# Side chains at the interface of a minibinder and a PemK/MazF toxin

The target was a PemK/MazF family toxin from a type II toxin-antitoxin system of Bacillota.

Target sequence: MKQSRVLFNQGDIVSIDFNPTKGHEQAGRRPAVVVSNEDYQKNIGMCLVCPITNTIREYPTHVILDDRTYTTGCVLCEQLRAIDPSARNTNFVEKMPFDLIDEVLDIIDSFFEVA

Starting minibinder sequence: MTLAEAEALHEEIKRLVKNDALSIEQTEIAIARLQAAGMEAQRRGDSAVVNVIWKMLRILKPYLKRKRAQ

This is the structural model for those sequences.
């Protein structure tokens, strides 16, 4: 299996164009956190990300950011999606604190538990 | 913790989980200590140790859930 270049690491907060239709390069530019690991990116050539919104609600699937990040708002773990970081205008912003990304990963894992 | 220590602990945790040799309380304590260690390793930029700690947490957290369901 051929490996792709690793552009972003698990726990990176990135700025990404979630709606990269023609002529909409600035529309829908939002922060997101990379939740996939390096091996996923190497083997698949994509990242799994969760968007971050400034609308804060206490939901079981949301993780609220604190003052350790410049990025504000909460992570929408339930809106997990795949993106091609080389095909989008994706920029690194900062690392998410370990405990917050650990919580994000726990929530995502819970989506796949068999009851 | 150092990378060598984290790797040794990772192997020990695999053995303990395989043999069902941790109580609920011991598992909870191990998770809490690993979370604190992960934050400290990230603070000093030790991504290798951070990655090993995440591997251990991925073993211990499902194990804790299984024990609590028994």
């Amino acid at each position: 299996m051929k490996q792709s270049r690793v552009l972003f690491n698990q726990g990176d907060i990135v700025s990404i164009d979630f709606n990269p239709t023609k002529g909409h390069e600035q529309a829908g530019r939002r922060p997101a956190v990379v939740v996939s690991n390096e091996d996923y990116q190497k083997n698949i050539g994509m990242c799994l990300v969760c968007p971050i919104t400034n609308t804060i609600r206490e939901y079981p699937t949301h993780v609220i950011l604190d003052d350790r990040t410049y990025t504000t708002g909460c992570v929408l773990c339930e809106q997990l999606r795949a993106i091609d970081p080389s095909a989008r205008n994706t920029n690194f912003v900062e690392k998410m604190p370990f405990d917050l990304i650990d919580e994000v990963l726990d929530i995502i894992d819970s989506f796949f538990e068999v009851a | 913790m150092t990378l060598a220590e984290a790797e040794a602990l990772h192997e020990e945790i695999k053995r303990l989980v395989k043999n069902d040799a941790l109580s609920i309380e011991q598992t909870e304590i191990a998770i809490a200590r690993l979370q604190a260690a992960g934050m400290e390793a990230q603070r000093r930029g030790d991504s290798a140790v951070v990655n090993v700690i995440w591997k251990m947490l991925r073993i211990l957290k499902p194990y804790l859930k299984r024990k609590r369901a028994q």

All structures and outcomes here were predicted rather than measured, and real binding may differ.

## The Phe98 patch and its polar rim

The first mutant carried Gln42Asn, in helix 2 of the binder. Gln42 hydrogen-bonded to the backbone of the target's Met96 and Phe98 and rested against Pro97 and Phe98. Predicted affinity decreased, so the starting sequence remained the working design. The mutant could not be placed reliably on the target. Asparagine is one carbon shorter, and in this setting its amide may have fallen short of the backbone.

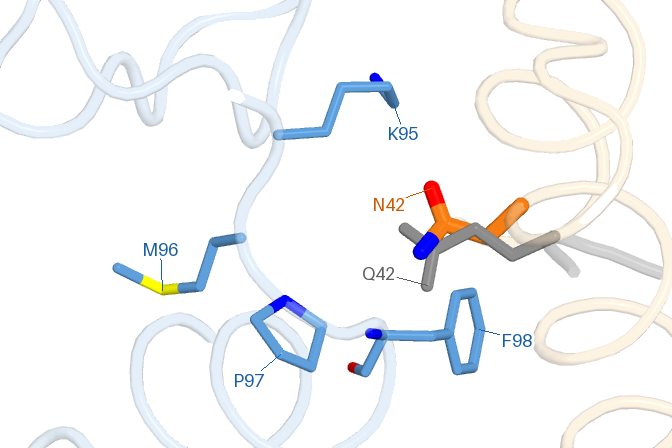
Gln42Asn beside target Lys95, Met96, Pro97 and Phe98, with the old side chain gray, the new one orange and target residues blue. Each close-up shows one of several predicted models, with close polar atoms joined by dashes; a bond that most other predictions lack is treated as absent in the text.

Val50Ala altered a helix 3 residue that lay against the target's Phe98. Again predicted affinity decreased, and valine stayed. No dependable binding arrangement emerged, perhaps because alanine's lone methyl group covered too little of the aromatic ring.

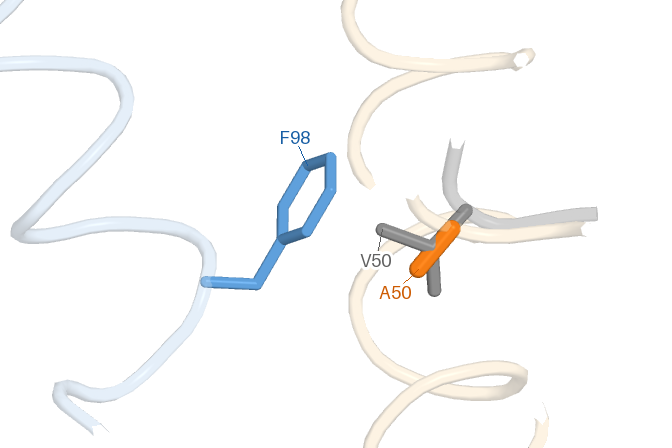
Val50Ala beside target Phe98.

Ser47, also in helix 3, had no lasting contact with the target. With Ser47Asp, predicted affinity increased, and this mutant became the working design. The aspartate formed a hydrogen bond to the target's Asn9 and a salt bridge with its Lys95. The gain probably came from putting an idle position to work against a nearby positive charge.

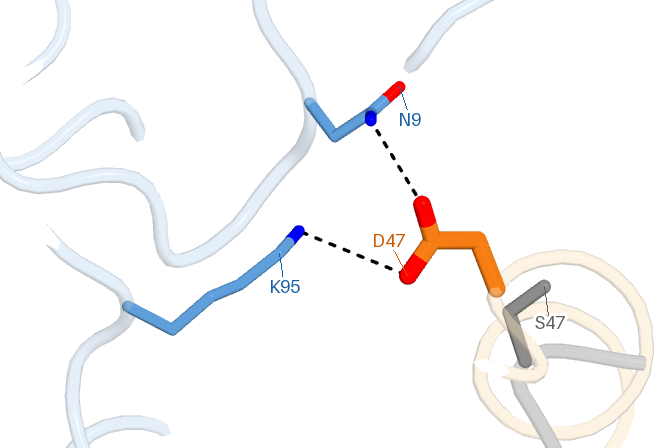
Ser47Asp with target Asn9 and Lys95.

## The helix 3 lysines, the loop and helix 2

Lys61Arg changed a helix 3 lysine that made salt bridges with the target's Asp102 and Asp106 and also leaned on Asp106. The mutation decreased predicted affinity and was dropped. Arginine still paired with Asp102 and touched Asp106, but the salt bridge to Asp106 passed to the binder's Lys65. Lysine's compact charged tip may fit between these aspartates better than arginine's broad one.

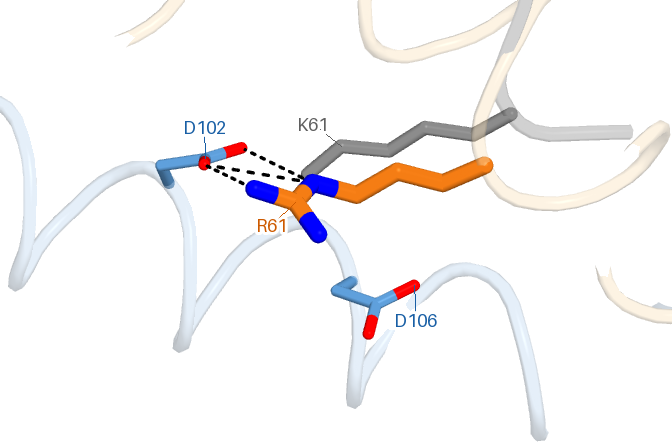
Lys61Arg with target Asp102 and Asp106.

Ser23Thr fell in a binder loop, where serine made no persistent target contact. Predicted affinity was essentially unchanged, and serine was retained. Threonine did not engage the target either, so its extra methyl group presumably had nothing to act on.

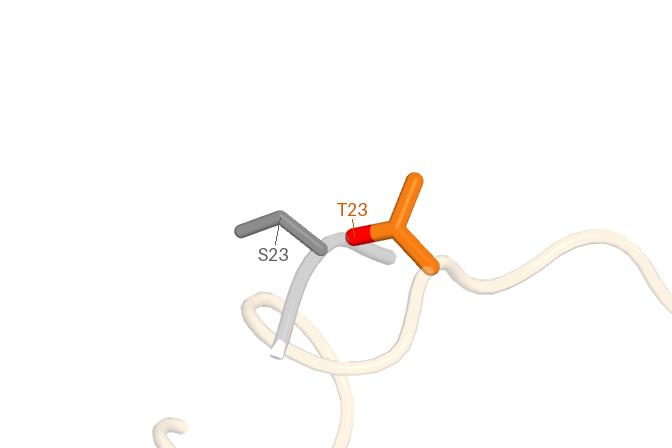
Ser23Thr, with no target residue near enough to draw.

Gln42Met replaced the glutamine that bonded to the backbone of target Met96 and Phe98. A large decrease in predicted affinity followed, and the working design stood. The mutant's placement was uncertain. Methionine has the length but lacks the amide, which suggests that bulk could not substitute for hydrogen bonding here.

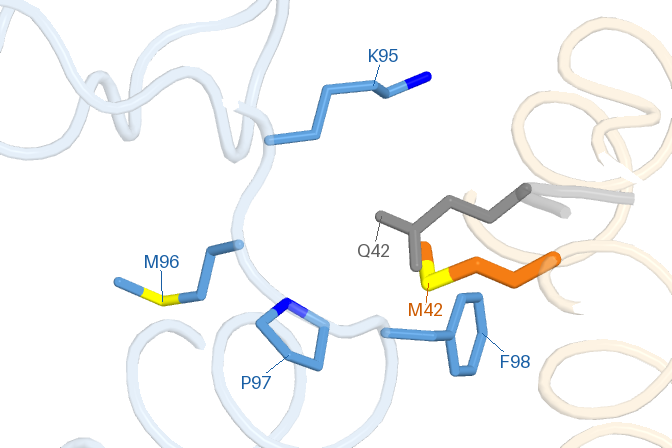
Gln42Met beside target Lys95, Met96, Pro97 and Phe98.

In helix 3, Lys65Arg exchanged a lysine paired with the target's Glu113. Predicted affinity held about level, and the mutation was not kept. Arg65 paired with both Glu113 and Asp106, while the binder's Leu57 reached target Asp102, and its Arg58 reached target Leu105 and the Asp102 backbone. However, the salt bridges from binder Asp47 to Lys95 and from binder Lys61 to Asp106 disappeared, so gains and losses plausibly cancelled.

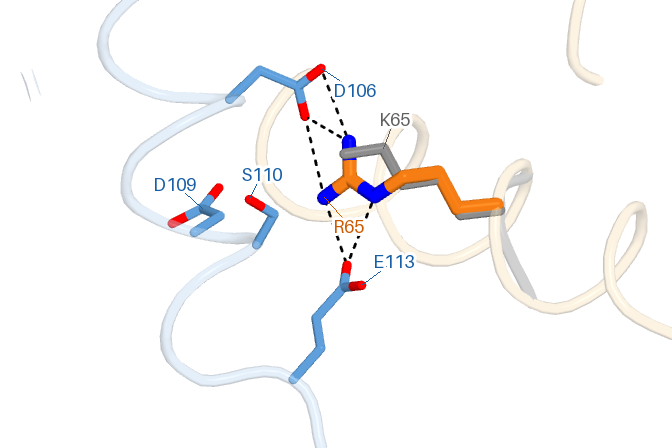
Lys65Arg near target Asp106, Asp109, Ser110 and Glu113, with the old binder overlaid on the new pose.

Met39Val shortened a helix 2 side chain that lay over the target's Phe98 and Asp99. This left predicted affinity much the same, and methionine stayed. Valine touched only Phe98, implying that the Asp99 contact contributed little.

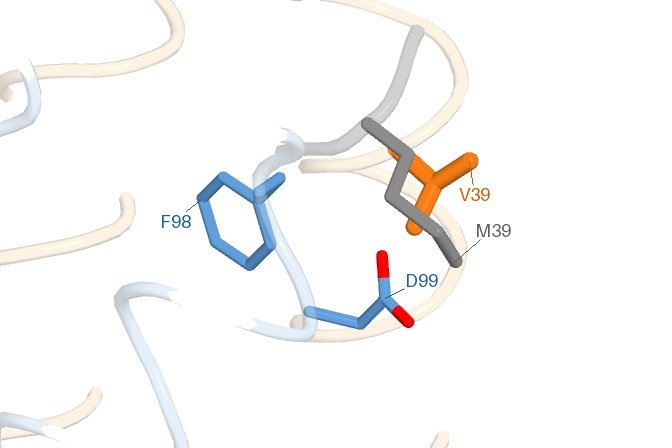
Met39Val with target Phe98 and Asp99.

## The target stretch from Lys95 to Phe98

Val50Glu put a charge where valine had rested on the target's Phe98. Predicted affinity increased, making Ser47Asp + Val50Glu the working design. Glutamate kept the Phe98 contact and added a salt bridge to target Lys95. Elsewhere, binder Gln42 came against Lys95, and binder Lys65 paired with target Asp109. Unlike alanine, glutamate apparently had enough hydrocarbon to cover the ring, with a carboxylate that could reach the lysine.

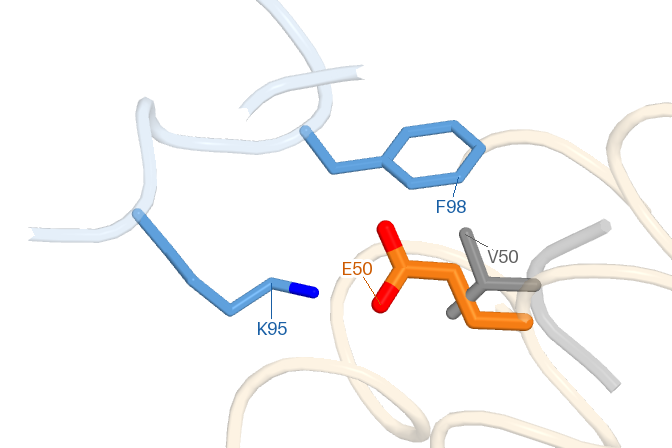
Val50Glu with target Lys95 and Phe98.

Gln42Asn was then made in this background, where glutamine touched target Lys95, Pro97 and Phe98 and bonded to the backbone of Met96 and Phe98. This time predicted affinity increased, and the mutation was carried forward. Asparagine kept the Met96 hydrogen bond and the packing against Pro97 and Phe98, while binder Asp47 settled against target Asn9.

Only Asp47 and Glu50 distinguished this mutant from the first. Their hold near Lys95 may have positioned the binder so that a shorter amide fitted. A mutation's effect can thus reverse once its neighbours change.

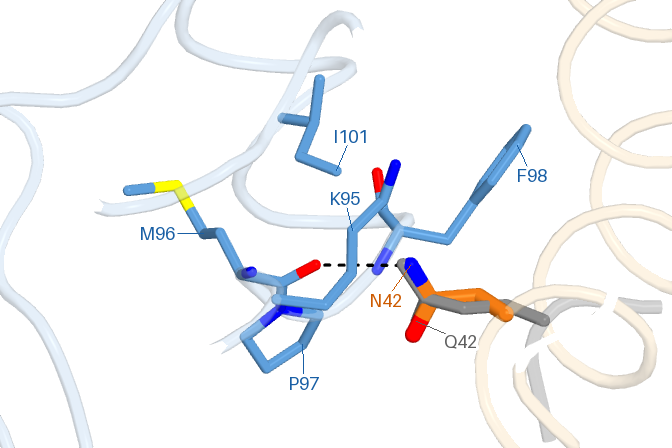
Gln42Asn beside target Lys95, Met96, Pro97, Phe98 and Ile101.

## The middle of helix 3 and neighbouring positions

Arg58Lys altered a helix 3 residue that only grazed the target's Asn37. Predicted affinity decreased sharply, and arginine stayed. Lysine kept the positive charge but found no stable partner on the target. The loss of so faint a contact does not explain an effect this large.

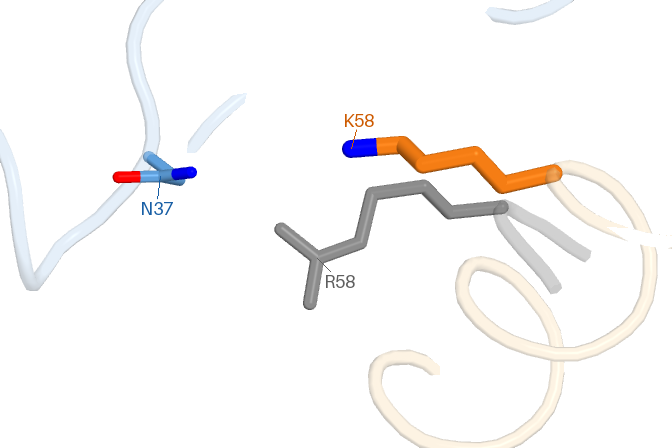
Arg58Lys near target Asn37.

Arg58Thr swapped the same arginine, with its marginal Asn37 contact, for a short, neutral side chain. Here too the decrease in predicted affinity was large, and the mutant was set aside. It had no well-defined position on the target. Together, these results hint that arginine's reach or its guanidinium group mattered, beyond charge alone.

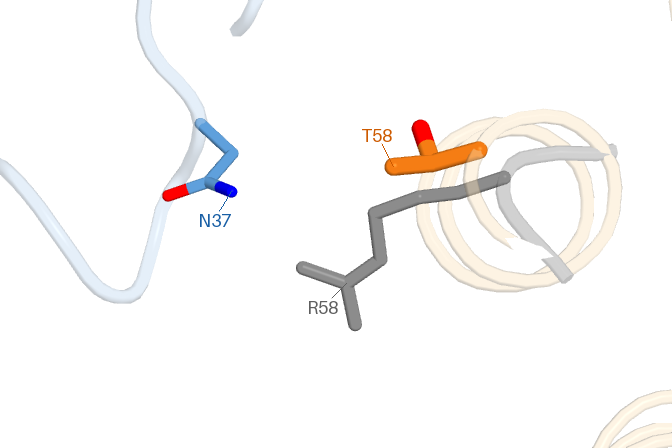
Arg58Thr near target Asn37.

On helix 2, Asn42Leu replaced the amide that bonded to the target's Met96 backbone and sat against Pro97 and Phe98. Predicted affinity decreased greatly, so asparagine remained. The complex could not be modelled with confidence. Leucine resembles asparagine in size, but its side chain cannot hydrogen-bond, which, as with methionine, points to a need for a polar group.

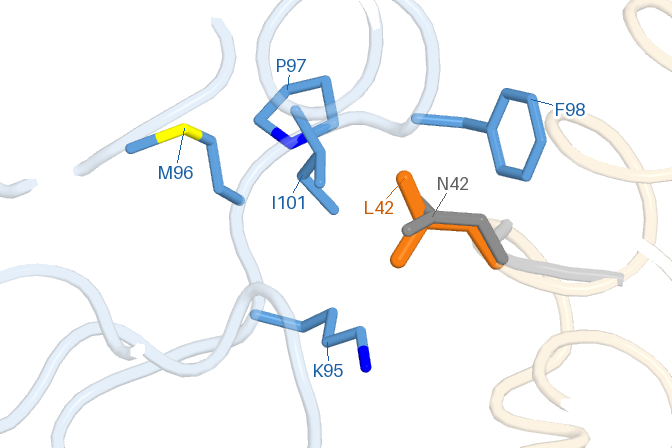
Asn42Leu overlaid on the earlier design's pose, beside target Lys95, Met96, Pro97, Phe98 and Ile101.

Leu57Lys introduced a charge at a helix 3 position touching the target's Phe98. There was no appreciable change in predicted affinity, and leucine was kept. Lysine maintained that contact and paired with target Asp102, but binder Gln35 lost its hydrogen bond to Asp102, and binder Asp47 came near the like-charged target Asp12. These costs may have offset the new salt bridge.

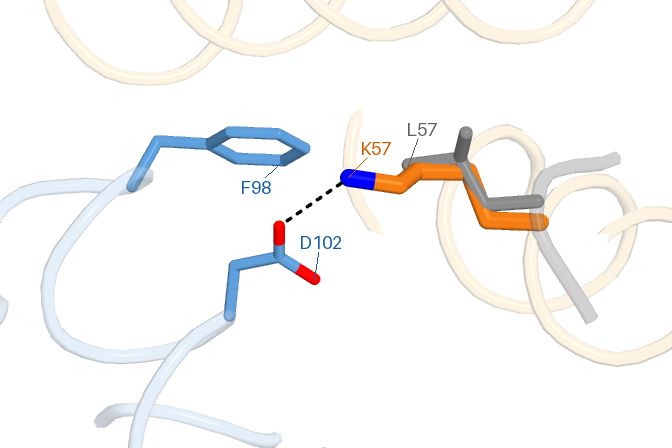
Leu57Lys with target Phe98 and Asp102.

Trp54Leu trimmed a large helix 3 side chain that, in the working design, spread across the target's Phe98, Ile101, Asp102 and Leu105. Predicted affinity increased greatly, and the mutation joined the working design. Leucine touched target Gln10 and Phe98. Around it, binder Met39 met target Asp99, binder Asn51 met target Asn9, and binder Arg58 gained a salt bridge with Asp102. Despite its broad contact, the bulky indole may have kept neighbouring side chains from their partners.

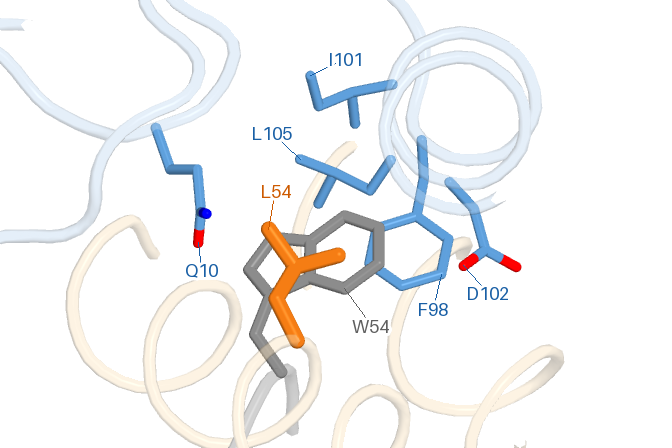
Trp54Leu with target Gln10, Phe98, Ile101, Asp102 and Leu105.

Lys61Ala removed the side chain bridging the target's Asp102 and Asp106. The result was a steep decrease in predicted affinity, and lysine stayed. No trustworthy bound arrangement was found. Alanine offers neither charge nor reach, and since even arginine had fallen short, this acidic site appeared to suit lysine in particular.

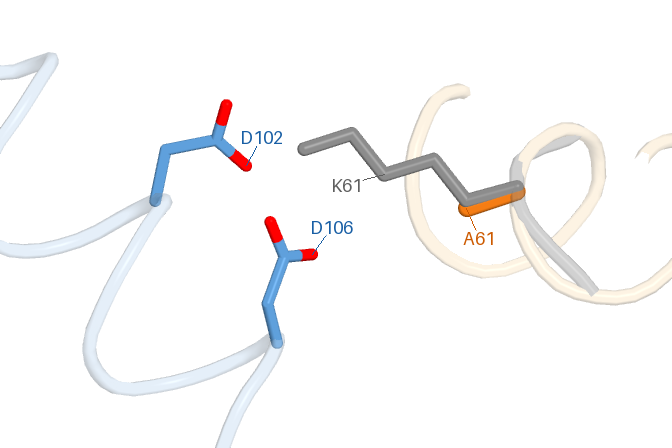
Lys61Ala overlaid on the earlier design's pose, with target Asp102 and Asp106.

## The interface as a whole

The best design of the series was Gln42Asn + Ser47Asp + Val50Glu + Trp54Leu. Its predicted affinity was far above that of the start, and its interface was modelled with confidence.

Final sequence: MTLAEAEALHEEIKRLVKNDALSIEQTEIAIARLQAAGMEANRRGDDAVENVILKMLRILKPYLKRKRAQ

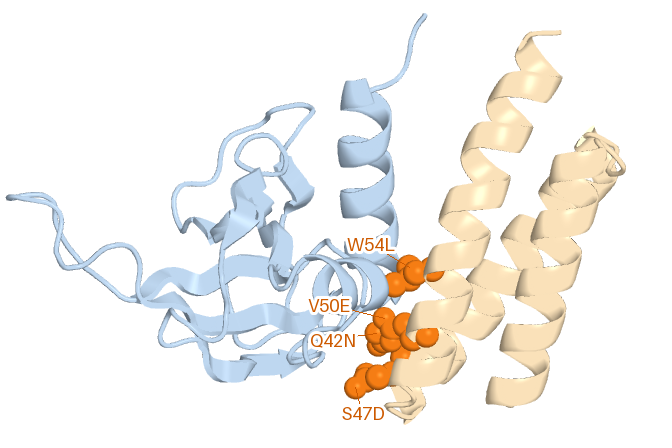
The final complex, with the target pale blue, the binder pale orange and side chains that differ from the start as orange spheres.

The predictions favored surrounding the target's Phe98 with medium-sized side chains, here the binder's Met39, Asn42, Glu50, Ile53, Leu54 and Leu57. Position 42 did best with an amide bonded to the target backbone, asparagine being preferred once Asp47 and Glu50 were present. Acidic residues suited positions 47 and 50, near target Lys95, although only Asp47 kept that salt bridge in the final model. Binder Asp47 and Asn51 also hydrogen-bonded to target Asn9, and binder Gln35 to target Asp102.

Opposite the target's acidic helix, which bears Asp102, Asp106 and Asp109, the predictions favored arginine at binder position 58 and lysine at 61. Binder Lys55 extended the charge pairing to target Glu38 and Asp39, and binder Lys65 to target Glu113.

Binder positions 23, 39, 57 and 65 tolerated the substitutions tried. The predictions argued against a nonpolar residue at 42, alanine at 50, tryptophan at 54, and replacing Arg58 or Lys61, even with another positive residue.